The target is a ketosteroid isomerase from unclassified Halobacteriales, possibly a single domain of it: MDRRDTVERYYRYIDADEYEPLRALLAPEFVHDRSDMRLDGRAAFVAFMRDERPDTETSHELTTLYEADTAIAAEGTLRRVSGDMMFSFVDTFRFDGDVVRALTTYTHSG

The binder is an antibody Fv, which starts as: VH: EVQLVESGGGLVQPGGSLRLSCAASGFSIDSRFVHWVRQAPGKGLEWVGWIGMDGTSGDYADSVKGRFTISADTSKNTAYLQMNSLRAEDTAVYYCARREKGGSYWGQGTLVTVSS VL: DIQMTQSPSSLSASVGDRVTITCRASQDILFFVAWYQQKPGKAPKLLIYSADNIVSGVPSRFSGSGSGTDFTLTISSLQPEDFATYYCQQLLTFRPTFGQGTKVEIK

Modelled complex:
Amino acid sequence: MDRRDTVERYYRYIDADEYEPLRALLAPEFVHDRSDMRLDGRAAFVAFMRDERPDTETSHELTTLYEADTAIAAEGTLRRVSGDMMFSFVDTFRFDGDVVRALTTYTHSG
Amino acid sequence: EVQLVESGGGLVQPGGSLRLSCAASGFSIDSRFVHWVRQAPGKGLEWVGWIGMDGTSGDYADSVKGRFTISADTSKNTAYLQMNSLRAEDTAVYYCARREKGGSYWGQGTLVTVSS
Amino acid sequence: DIQMTQSPSSLSASVGDRVTITCRASQDILFFVAWYQQKPGKAPKLLIYSADNIVSGVPSRFSGSGSGTDFTLTISSLQPEDFATYYCQQLLTFRPTFGQGTKVEIK
């Protein structure tokens, strides 16, 4: 599985509420970092995505992927399934081999 | 059936310590977040903090940061709120809560009274 | 932290009345608000999530609306069991602050 496919599956699994496949994309020590919090560990991140998201009926619409040697940046918009925009984002995915080791999320709601 | 039961509340003097328990059934806490929320008598709800699955990762309201610690014992399926350096303004009913898609689960609460 | 300000602090109403409660956030929180009902001596009960989604089993007389900074909980025809205190809560951040509450009392 190449890294672009991993990034696309990451969003597809989140939007489809498929958390065991999502878990399989991530390293055990996976870290998610965003402006208001940091989640250390794959298990904590998957639990947050399953249980703590304010709205899980979402659609991540990717516009551009930017590739580097060990990282991918994904630019897109997040919407409710009703079509309402939540925000625009850039996620930076850092890889360890074929799994994602770290994710940093940047958002713009403007 | 998902249930949360708080225990360990009581009367304590200012500066004292108390540990609350949140016993969970119908789900495993090692795969979930647990929130603590408190309510002073006659007052509104105040979020206290949450804990992640590693037992030490979490966040706390500024009013309790440095004094309260949330932890978990997955073998007992129980979360804990350790309260130190208690103050009169910490007097409240303490709830533990769990969120899920389209729902929430709360215990019945346990009363902590901080008074000399 | 994001402040949530409810209005009014209390209101008196009769069975059958239409009741509206408002909540204002100190910053744009999109539609990330929840509404809770709490009766004396009981834990809060979730009514509405994501501003306008009604929780399964909650009566259809409850509805939510709003986005950005201004949100409304509406009870279209107040029933005897609806006399309670109502809270909004922001969920934009993982520091989910509550409004101060609105007490709905029998007239």
């Amino acid at each position: 599985m190449d890294r672009r496919d991993t990034v696309e599956r990451y969003y597809r699994y989140i939007d489809a509420d498929e958390y065991e496949p999502l878990r399989a994309l991530l390293a055990p020590e996976f870290v998610h970092d965003r402006s208001d919090m940091r989640l250390d560990g794959r298990a904590a991140f998957v639990a947050f995505m399953r249980d703590e998201r304010p709205d899980t009926e979402t659609s991540h619409e990717l516009t551009t992927l930017y590739e580097a040697d060990t990282a991918i940046a994904a630019e897109g918009t997040l919407r409710r399934v009703s079509g309402d925009m939540m925000f625009s984002f850039v996620d930076t995915f850092r890889f360890d081999g074929d799994v994602v080791r770290a994710l940093t999320t940047y958002t713009h709601s403007g | 059936e998902v249930q949360l039961v708080e225990s360990g509340g009581g009367l304590v003097q200012p500066g004292g310590s108390l540990r609350l328990s949140c016993a969970a059934s119908g789900f495993s806490i090692d795969s979930r977040f647990v929130h603590w929320v408190r309510q002073a008598p006659g007052k509104g709800l105040e979020w206290v903090g949450w804990i992640g699955m590693d037992g030490t990762s979490g966040d706390y309201a500024d009013s309790v940061k440095g004094r309260f610690t949330i932890s978990a014992d997955t073998s007992k399926n129980t979360a804990y709120l350790q309260m130190n350096s208690l103050r009169a303004e910490d007097t409240a009913v303490y709830y533990c809560a769990r969120r899920e898609k389209g729902g929430s689960y709360w215990g019945q609460g346990t009363l902590v009274t901080v008074s000399s | 932290d994001i402040q949530m300000t409810q209005s009014p602090s209390s209101l008196s109403a009769s069975v059958g009345d239409r009741v509206t409660i408002t909540c204002r956030a100190s910053q744009d929180i999109l539609f990330f608000v929840a509404w809770y009902q709490q009766k004396p001596g009981k834990a809060p009960k979730l009514l509405i999530y994501s501003a306008d989604n009604i929780v399964s089993g909650v009566p259809s007389r409850f509805s939510g609306s709003g986005s950005g900074t201004d949100f409304t909980l509406t009870i279209s025809s107040l029933q005897p069991e609806d006399f309670a205190t109502y809270y909004c809560q922001q969920l934009l951040t993982f520091r989910p602050t509550f409004g101060q509450g609105t007490k709905v009392e029998i007239k």

The site combines a target helix carrying A44, A47, F48, R50, D51 and E52, a strand carrying M37 and L39, and a neighbouring patch around P54, E57, R80 and M86. In the starting design, the heavy chain faces mainly the helix, while the light chain covers that patch and reaches across to M37. Numbering is sequential along each chain and follows no antibody scheme.

Each step mutates the running best, at first the starting design. All structures and outcomes here come from a structure prediction model, and none has been tested experimentally.

## Step 1: light-chain S50H

We begin with light-chain S50H, and predicted affinity is far lower. The serine, in CDR-L2, hydrogen-bonds to the backbone of target P54. With histidine, the model cannot place the antibody confidently, perhaps because the ring needs more room than this spot offers. Serine stays.

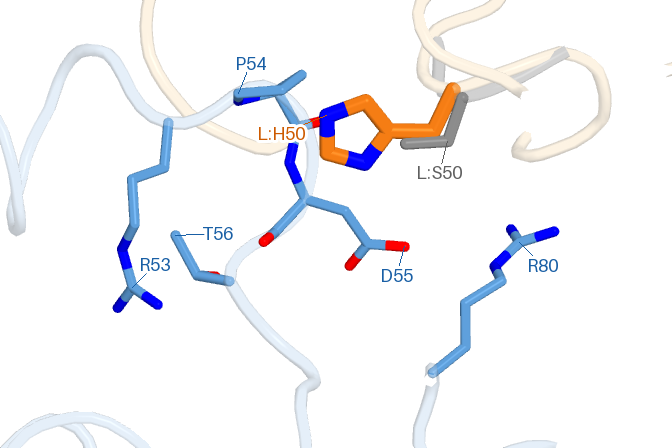
Light-chain S50H laid onto the earlier pose near target P54, D55 and R80, with the old side chain gray, the new one orange and target residues blue. In every panel, a dashed line is a polar contact in that particular model; the description keeps to bonds found in a majority of the models.

## Step 2: light-chain L92Y

Light-chain L92Y leaves predicted binding essentially unchanged. In CDR-L3, leucine only grazes target R34 and D36, and tyrosine does the same. The ring and hydroxyl seem to find nothing useful here, so we keep leucine.

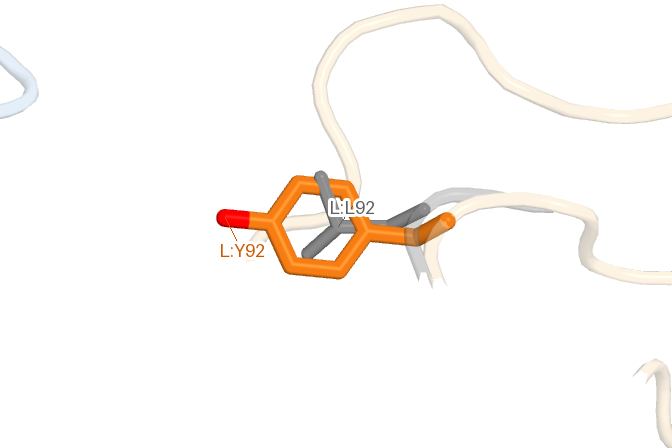
Light-chain L92Y, with no target residue near enough to draw.

## Step 3: heavy-chain F33M and light-chain S50R

Pairing heavy-chain F33M with light-chain S50R gives a design that ranks far lower. Heavy-chain F33, in CDR-H1, lies against target L39, A44, A47, F48 and E52, a largely nonpolar surface suited to an aromatic ring. The variant loses both that ring and the small serine, and its pose is uncertain. Either mutation could be responsible, and neither is kept.

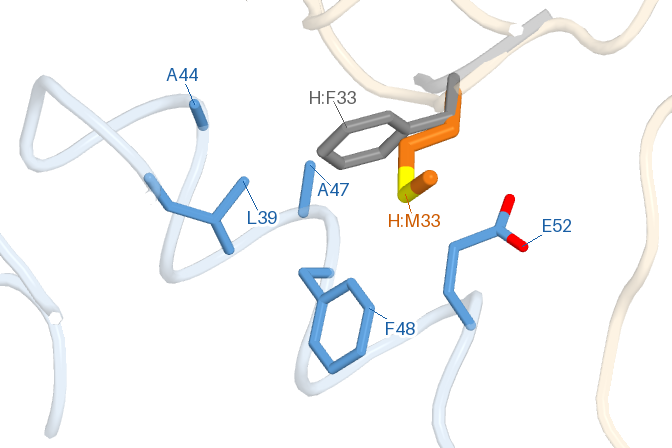
Heavy-chain F33M laid onto the earlier pose, among target L39, A44, A47, F48 and E52.

## Step 4: light-chain F94R

With light-chain F94R, predicted affinity decreases sharply. This CDR-L3 phenylalanine rests against target M37, F48 and E52 and makes a backbone hydrogen bond to D36. The arginine variant has no reliable pose. A charge probably sits poorly against methionine and phenylalanine, even with a glutamate nearby, and we drop it.

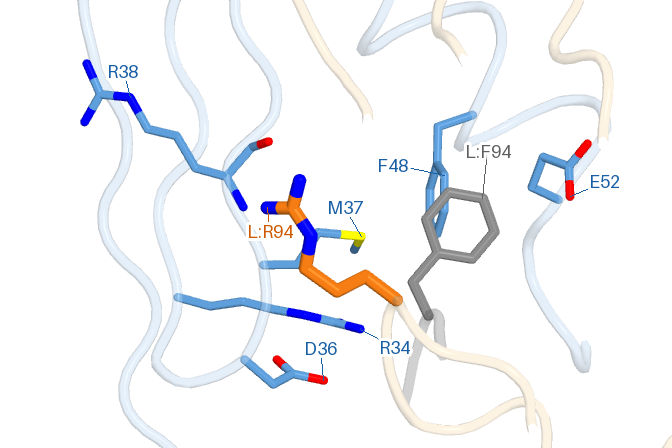
Light-chain F94R beside target D36, M37, F48 and E52.

## Step 5: heavy-chain H35S

Heavy-chain H35S greatly reduces predicted binding. The histidine hydrogen-bonds to target E52, and without it the model finds no convincing complex. Serine can also donate a hydrogen bond, but is probably too short to reach. Histidine remains.

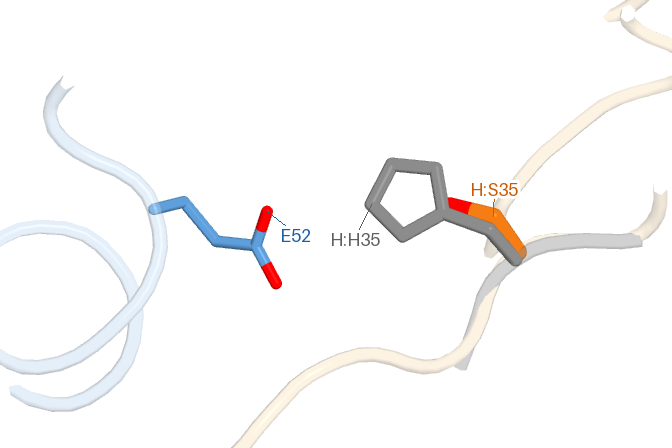
Heavy-chain H35S laid onto the earlier pose, with target E52.

## Step 6: light-chain F31S and F94M

Together, light-chain F31S and F94M rank lower. In CDR-L1, F31 leans on target R80 and M86, whereas serine only brushes R80. Methionine at 94 still meets target M37, F48 and E52, but the backbone bond to D36 is gone. Heavy-chain R32 gains packing against target D51. Lost aromatic surface may explain the decline, though we cannot divide it between the mutations. Both are set aside.

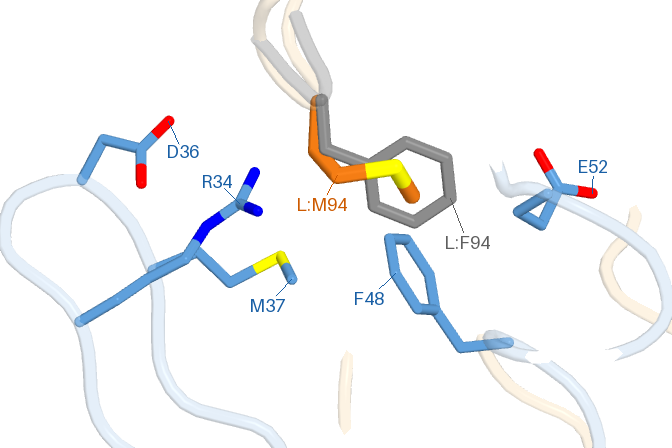
Light-chain F94M beside target D36, M37, F48 and E52.

## Step 7: light-chain F31R

Predicted affinity is much lower with light-chain F31R. The ring that covers target R80 and M86 is removed, and the pose becomes unreliable. Repulsion between the new arginine and target R80 is a plausible contributor, alongside the lost packing. We retain phenylalanine.

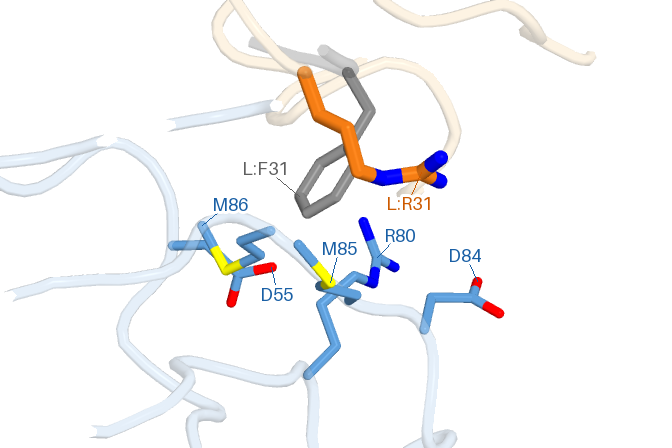
Light-chain F31R near target R80, D84 and M86.

## Step 8: heavy-chain G58K

Heavy-chain G58K ranks higher and becomes the running best. Neither glycine nor lysine at this CDR-H2 position makes a lasting contact with the target, so the contacts do not explain the gain.

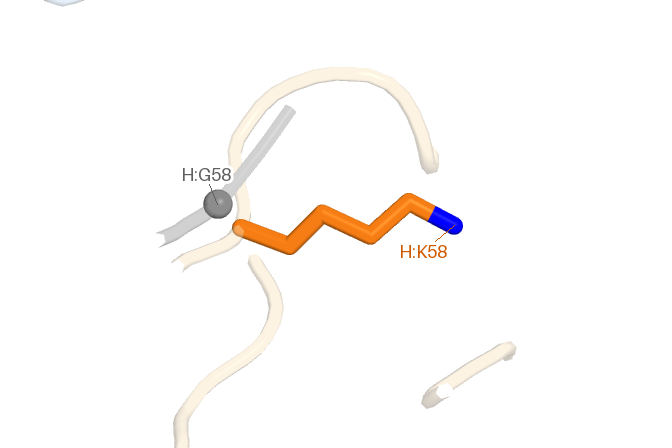
Heavy-chain G58K, with no target residue near enough to draw.

## Step 9: light-chain F94W

Light-chain F94W lowers predicted affinity by a wide margin. Tryptophan still touches target M37 and F48 but loses the packing against E52. Being aromatic is apparently insufficient, and the size and shape of phenylalanine seem to matter. The running best stands.

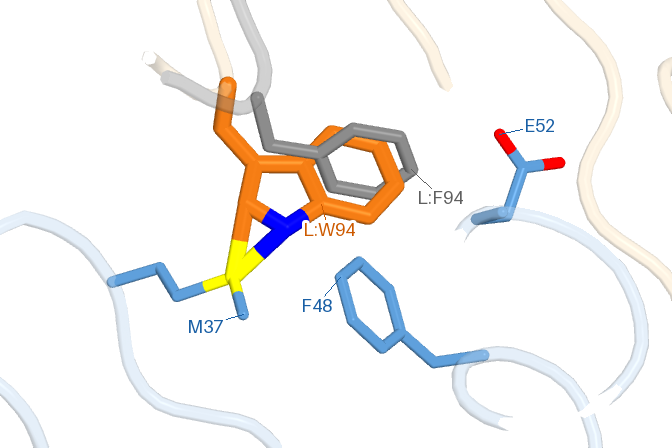
Light-chain F94W with target M37, F48 and E52.

## Step 10: heavy-chain F33R

With heavy-chain F33R, predicted binding is strongly reduced. No trustworthy pose emerges once the ring over target L39, A44, A47, F48 and E52 is replaced. Burying a charge on this mostly hydrophobic surface is likely to be costly, and the mutation is discarded.

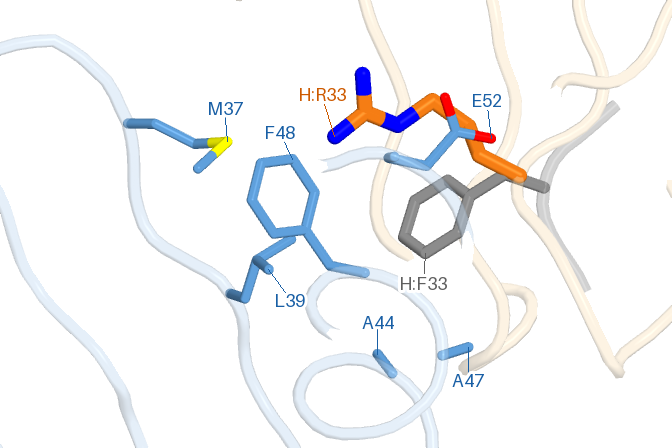
Heavy-chain F33R laid onto the earlier pose, among target L39, A44, A47, F48 and E52.

## Step 11: heavy-chain S31D and R99K

Predicted affinity increases with heavy-chain S31D and R99K, and both carry forward. In the running best, the serine only skims target R50 and D51. Aspartate forms a salt bridge and a backbone hydrogen bond with R50. In CDR-H3, lysine preserves the arginine's packing and salt bridge with target E52. The new charge pair is an appealing explanation, but neither mutation is tested alone.

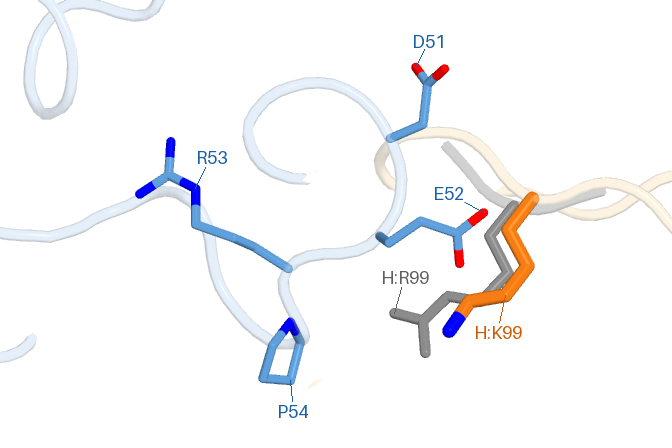
Heavy-chain R99K near target D51, E52 and P54.

## Step 12: heavy-chain K101R

Heavy-chain K101R ranks lower. In the running best, this CDR-H3 lysine forms a salt bridge with target D17. Arginine keeps it, adding a salt bridge to target E57 and a hydrogen bond to target T56. These contacts do not account for the decline, a reminder that a busier interface need not rank higher. Lysine stays.

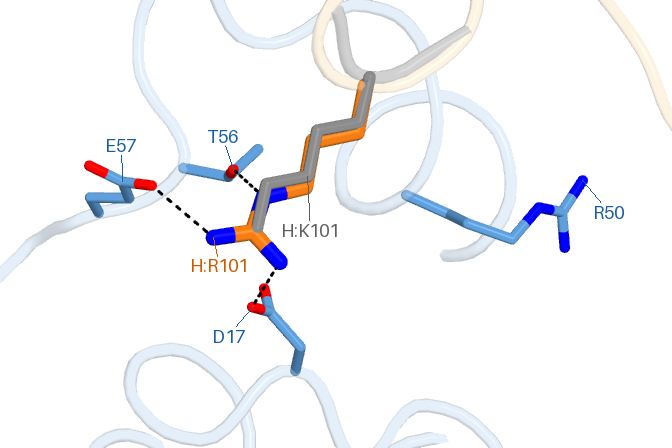
Heavy-chain K101R with target D17, R50, T56 and E57.

## Step 13: heavy-chain F33I

Predicted affinity decreases steeply with heavy-chain F33I. Isoleucine holds on to target A47, F48 and E52 but no longer reaches L39 or A44. Elsewhere, heavy-chain W50 picks up target L39 and light-chain L92 gains a backbone bond to target R34, while light-chain F94 loses target E52. Hydrophobicity alone seems unable to replace the broad, flat ring, which we keep.

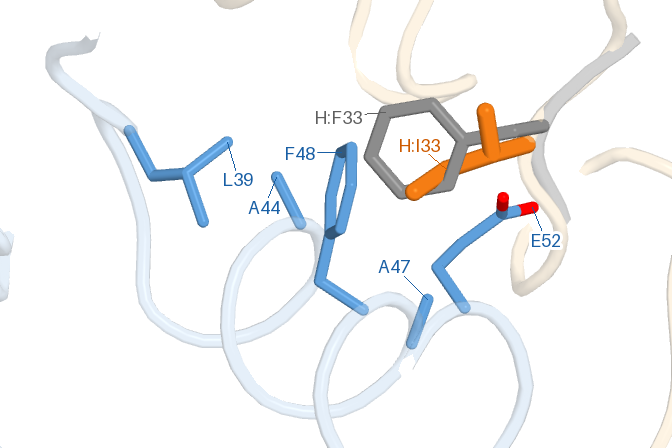
Heavy-chain F33I among target L39, A44, A47, F48 and E52.

## Step 14: heavy-chain R32K

Heavy-chain R32K ranks about the same. The arginine forms a salt bridge with target D51 while sitting near the like charge of target R50. Lysine loses the bridge and remains close to R50, suggesting that this bridge contributes little overall. The running best keeps arginine.

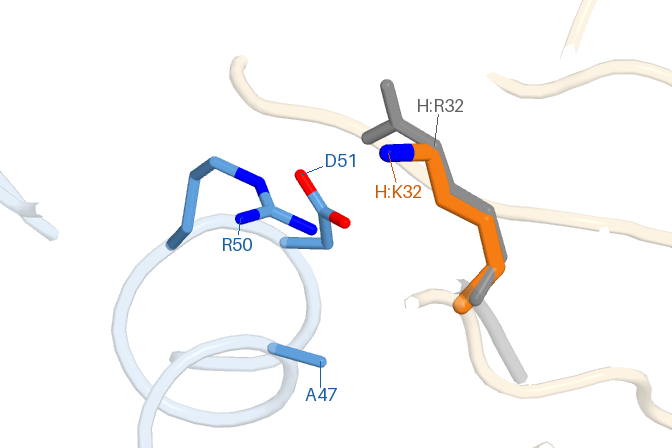
Heavy-chain R32K near target A47, R50 and D51.

## Step 15: heavy-chain K99H and light-chain D52Y

Combining heavy-chain K99H with light-chain D52Y makes predicted affinity far lower. The lysine pairs with target E52 and the aspartate with target R80. Both replacements are largely uncharged, and the model cannot settle on a pose. Losing charge complementarity is a likely cause, though the two effects are not separated. Neither mutation is retained.

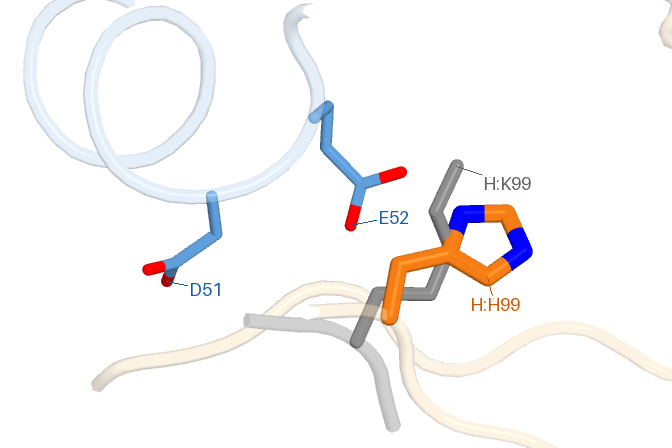
Heavy-chain K99H beside target D51 and E52.

## Step 16: light-chain N53R

Light-chain N53R improves predicted binding and joins the running best. The CDR-L2 asparagine makes only glancing contact with target R80. Arginine reaches target D55 and E57, forming salt bridges with both and lying against E57. Attraction to this acidic loop appears to outweigh the nearby positive charge of target R80.

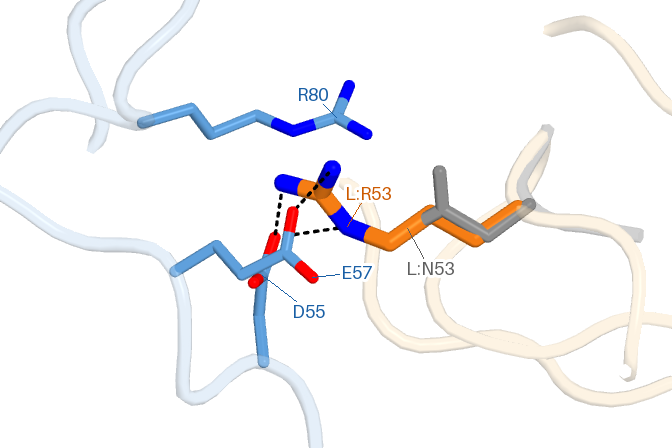
Light-chain N53R with target D55, E57 and R80.

## Step 17: heavy-chain T56A and S57Y

The design with heavy-chain T56A and S57Y ranks much lower. In CDR-H2, the threonine touches target D40 and hydrogen-bonds to its backbone, and alanine does neither. Tyrosine settles against target L39, which serine only brushes. Heavy-chain W50 gains contact with target F48 and E52, but heavy-chain D31 loses its salt bridge to target R50, and light-chain F94 loses target E52. The missing backbone bond or the wider rearrangement could be responsible, and we drop both mutations.

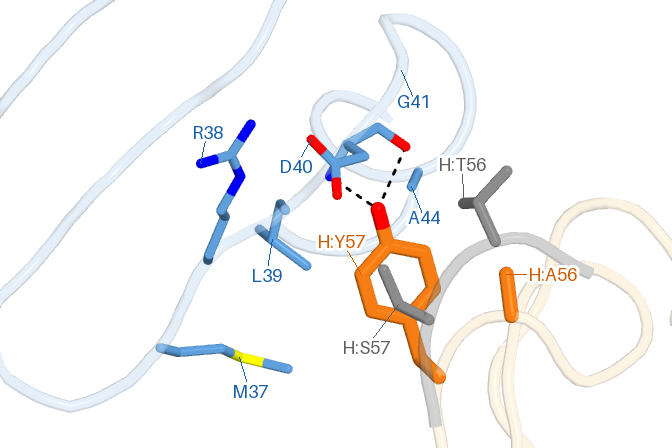
Heavy-chain T56A and S57Y near target R38, L39 and D40.

## Step 18: heavy-chain G52F and S57N

With heavy-chain G52F and S57N, predicted affinity is higher, and both are kept. Where glycine has no persistent contact, phenylalanine covers target A43, A44 and A47, whose small side chains leave room for a ring. Asparagine turns the serine's light touch into packing against target L39 and a hydrogen bond to the D40 backbone, a bond that heavy-chain T56 gives up. Heavy-chain D31 also gains a salt bridge with target R23. Either mutation, or both, may supply the benefit.

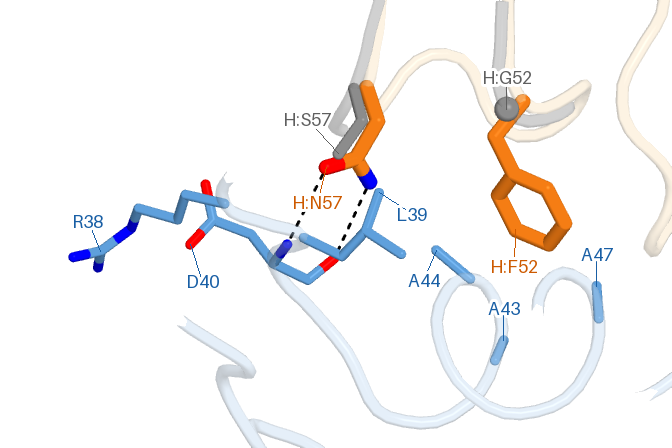
Heavy-chain G52F and S57N with target L39, D40, A43, A44 and A47.

## What this target wants

The overall best design carries heavy-chain S31D, G52F, S57N, G58K and R99K, plus light-chain N53R. It ranks far higher than the start, and its interface is confidently predicted.

Its sequence is: VH: EVQLVESGGGLVQPGGSLRLSCAASGFSIDDRFVHWVRQAPGKGLEWVGWIFMDGTNKDYADSVKGRFTISADTSKNTAYLQMNSLRAEDTAVYYCARKEKGGSYWGQGTLVTVSS VL: DIQMTQSPSSLSASVGDRVTITCRASQDILFFVAWYQQKPGKAPKLLIYSADRIVSGVPSRFSGSGSGTDFTLTISSLQPEDFATYYCQQLLTFRPTFGQGTKVEIK

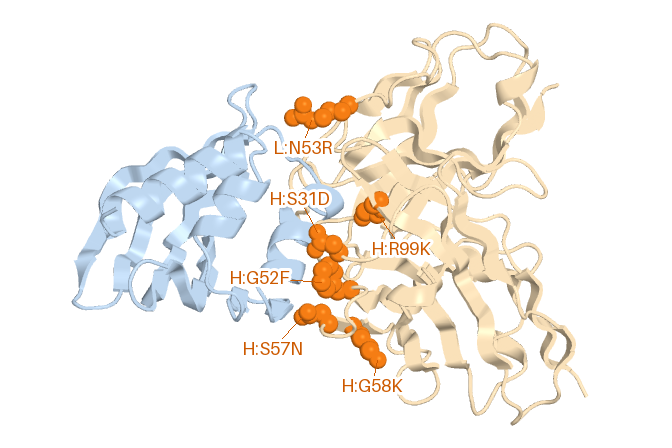
The final complex, with the target pale blue, the binder pale orange and side chains that differ from the start as orange spheres.

The predictions favor phenylalanine at heavy-chain 33 and light-chain 94, covering the nonpolar surface around target F48, and at light-chain 31, against target R80 and M86. Beside this core, target E52 is served by a histidine at heavy-chain 35 and a lysine or arginine at heavy-chain 99.

Around the rim, they favor matched charges: heavy-chain D31 for target R23 and R50, heavy-chain K101 for target D17 and E57, light-chain D52 for target R80, and light-chain R53 for target D55 and E57. Heavy-chain F52 and N57 extend the interface over the target's helical alanines and D40 backbone. Support for those two, and for the two aspartates, comes only from paired mutations. Heavy-chain K58 is favored without an evident contact.

The predictions argue against putting arginine in place of the original interface phenylalanines tested, reshaping the two core rings, shortening heavy-chain H35 or adding bulk at light-chain S50. Even a conservative swap deserves caution, since heavy-chain K101R adds contacts yet lowers predicted affinity.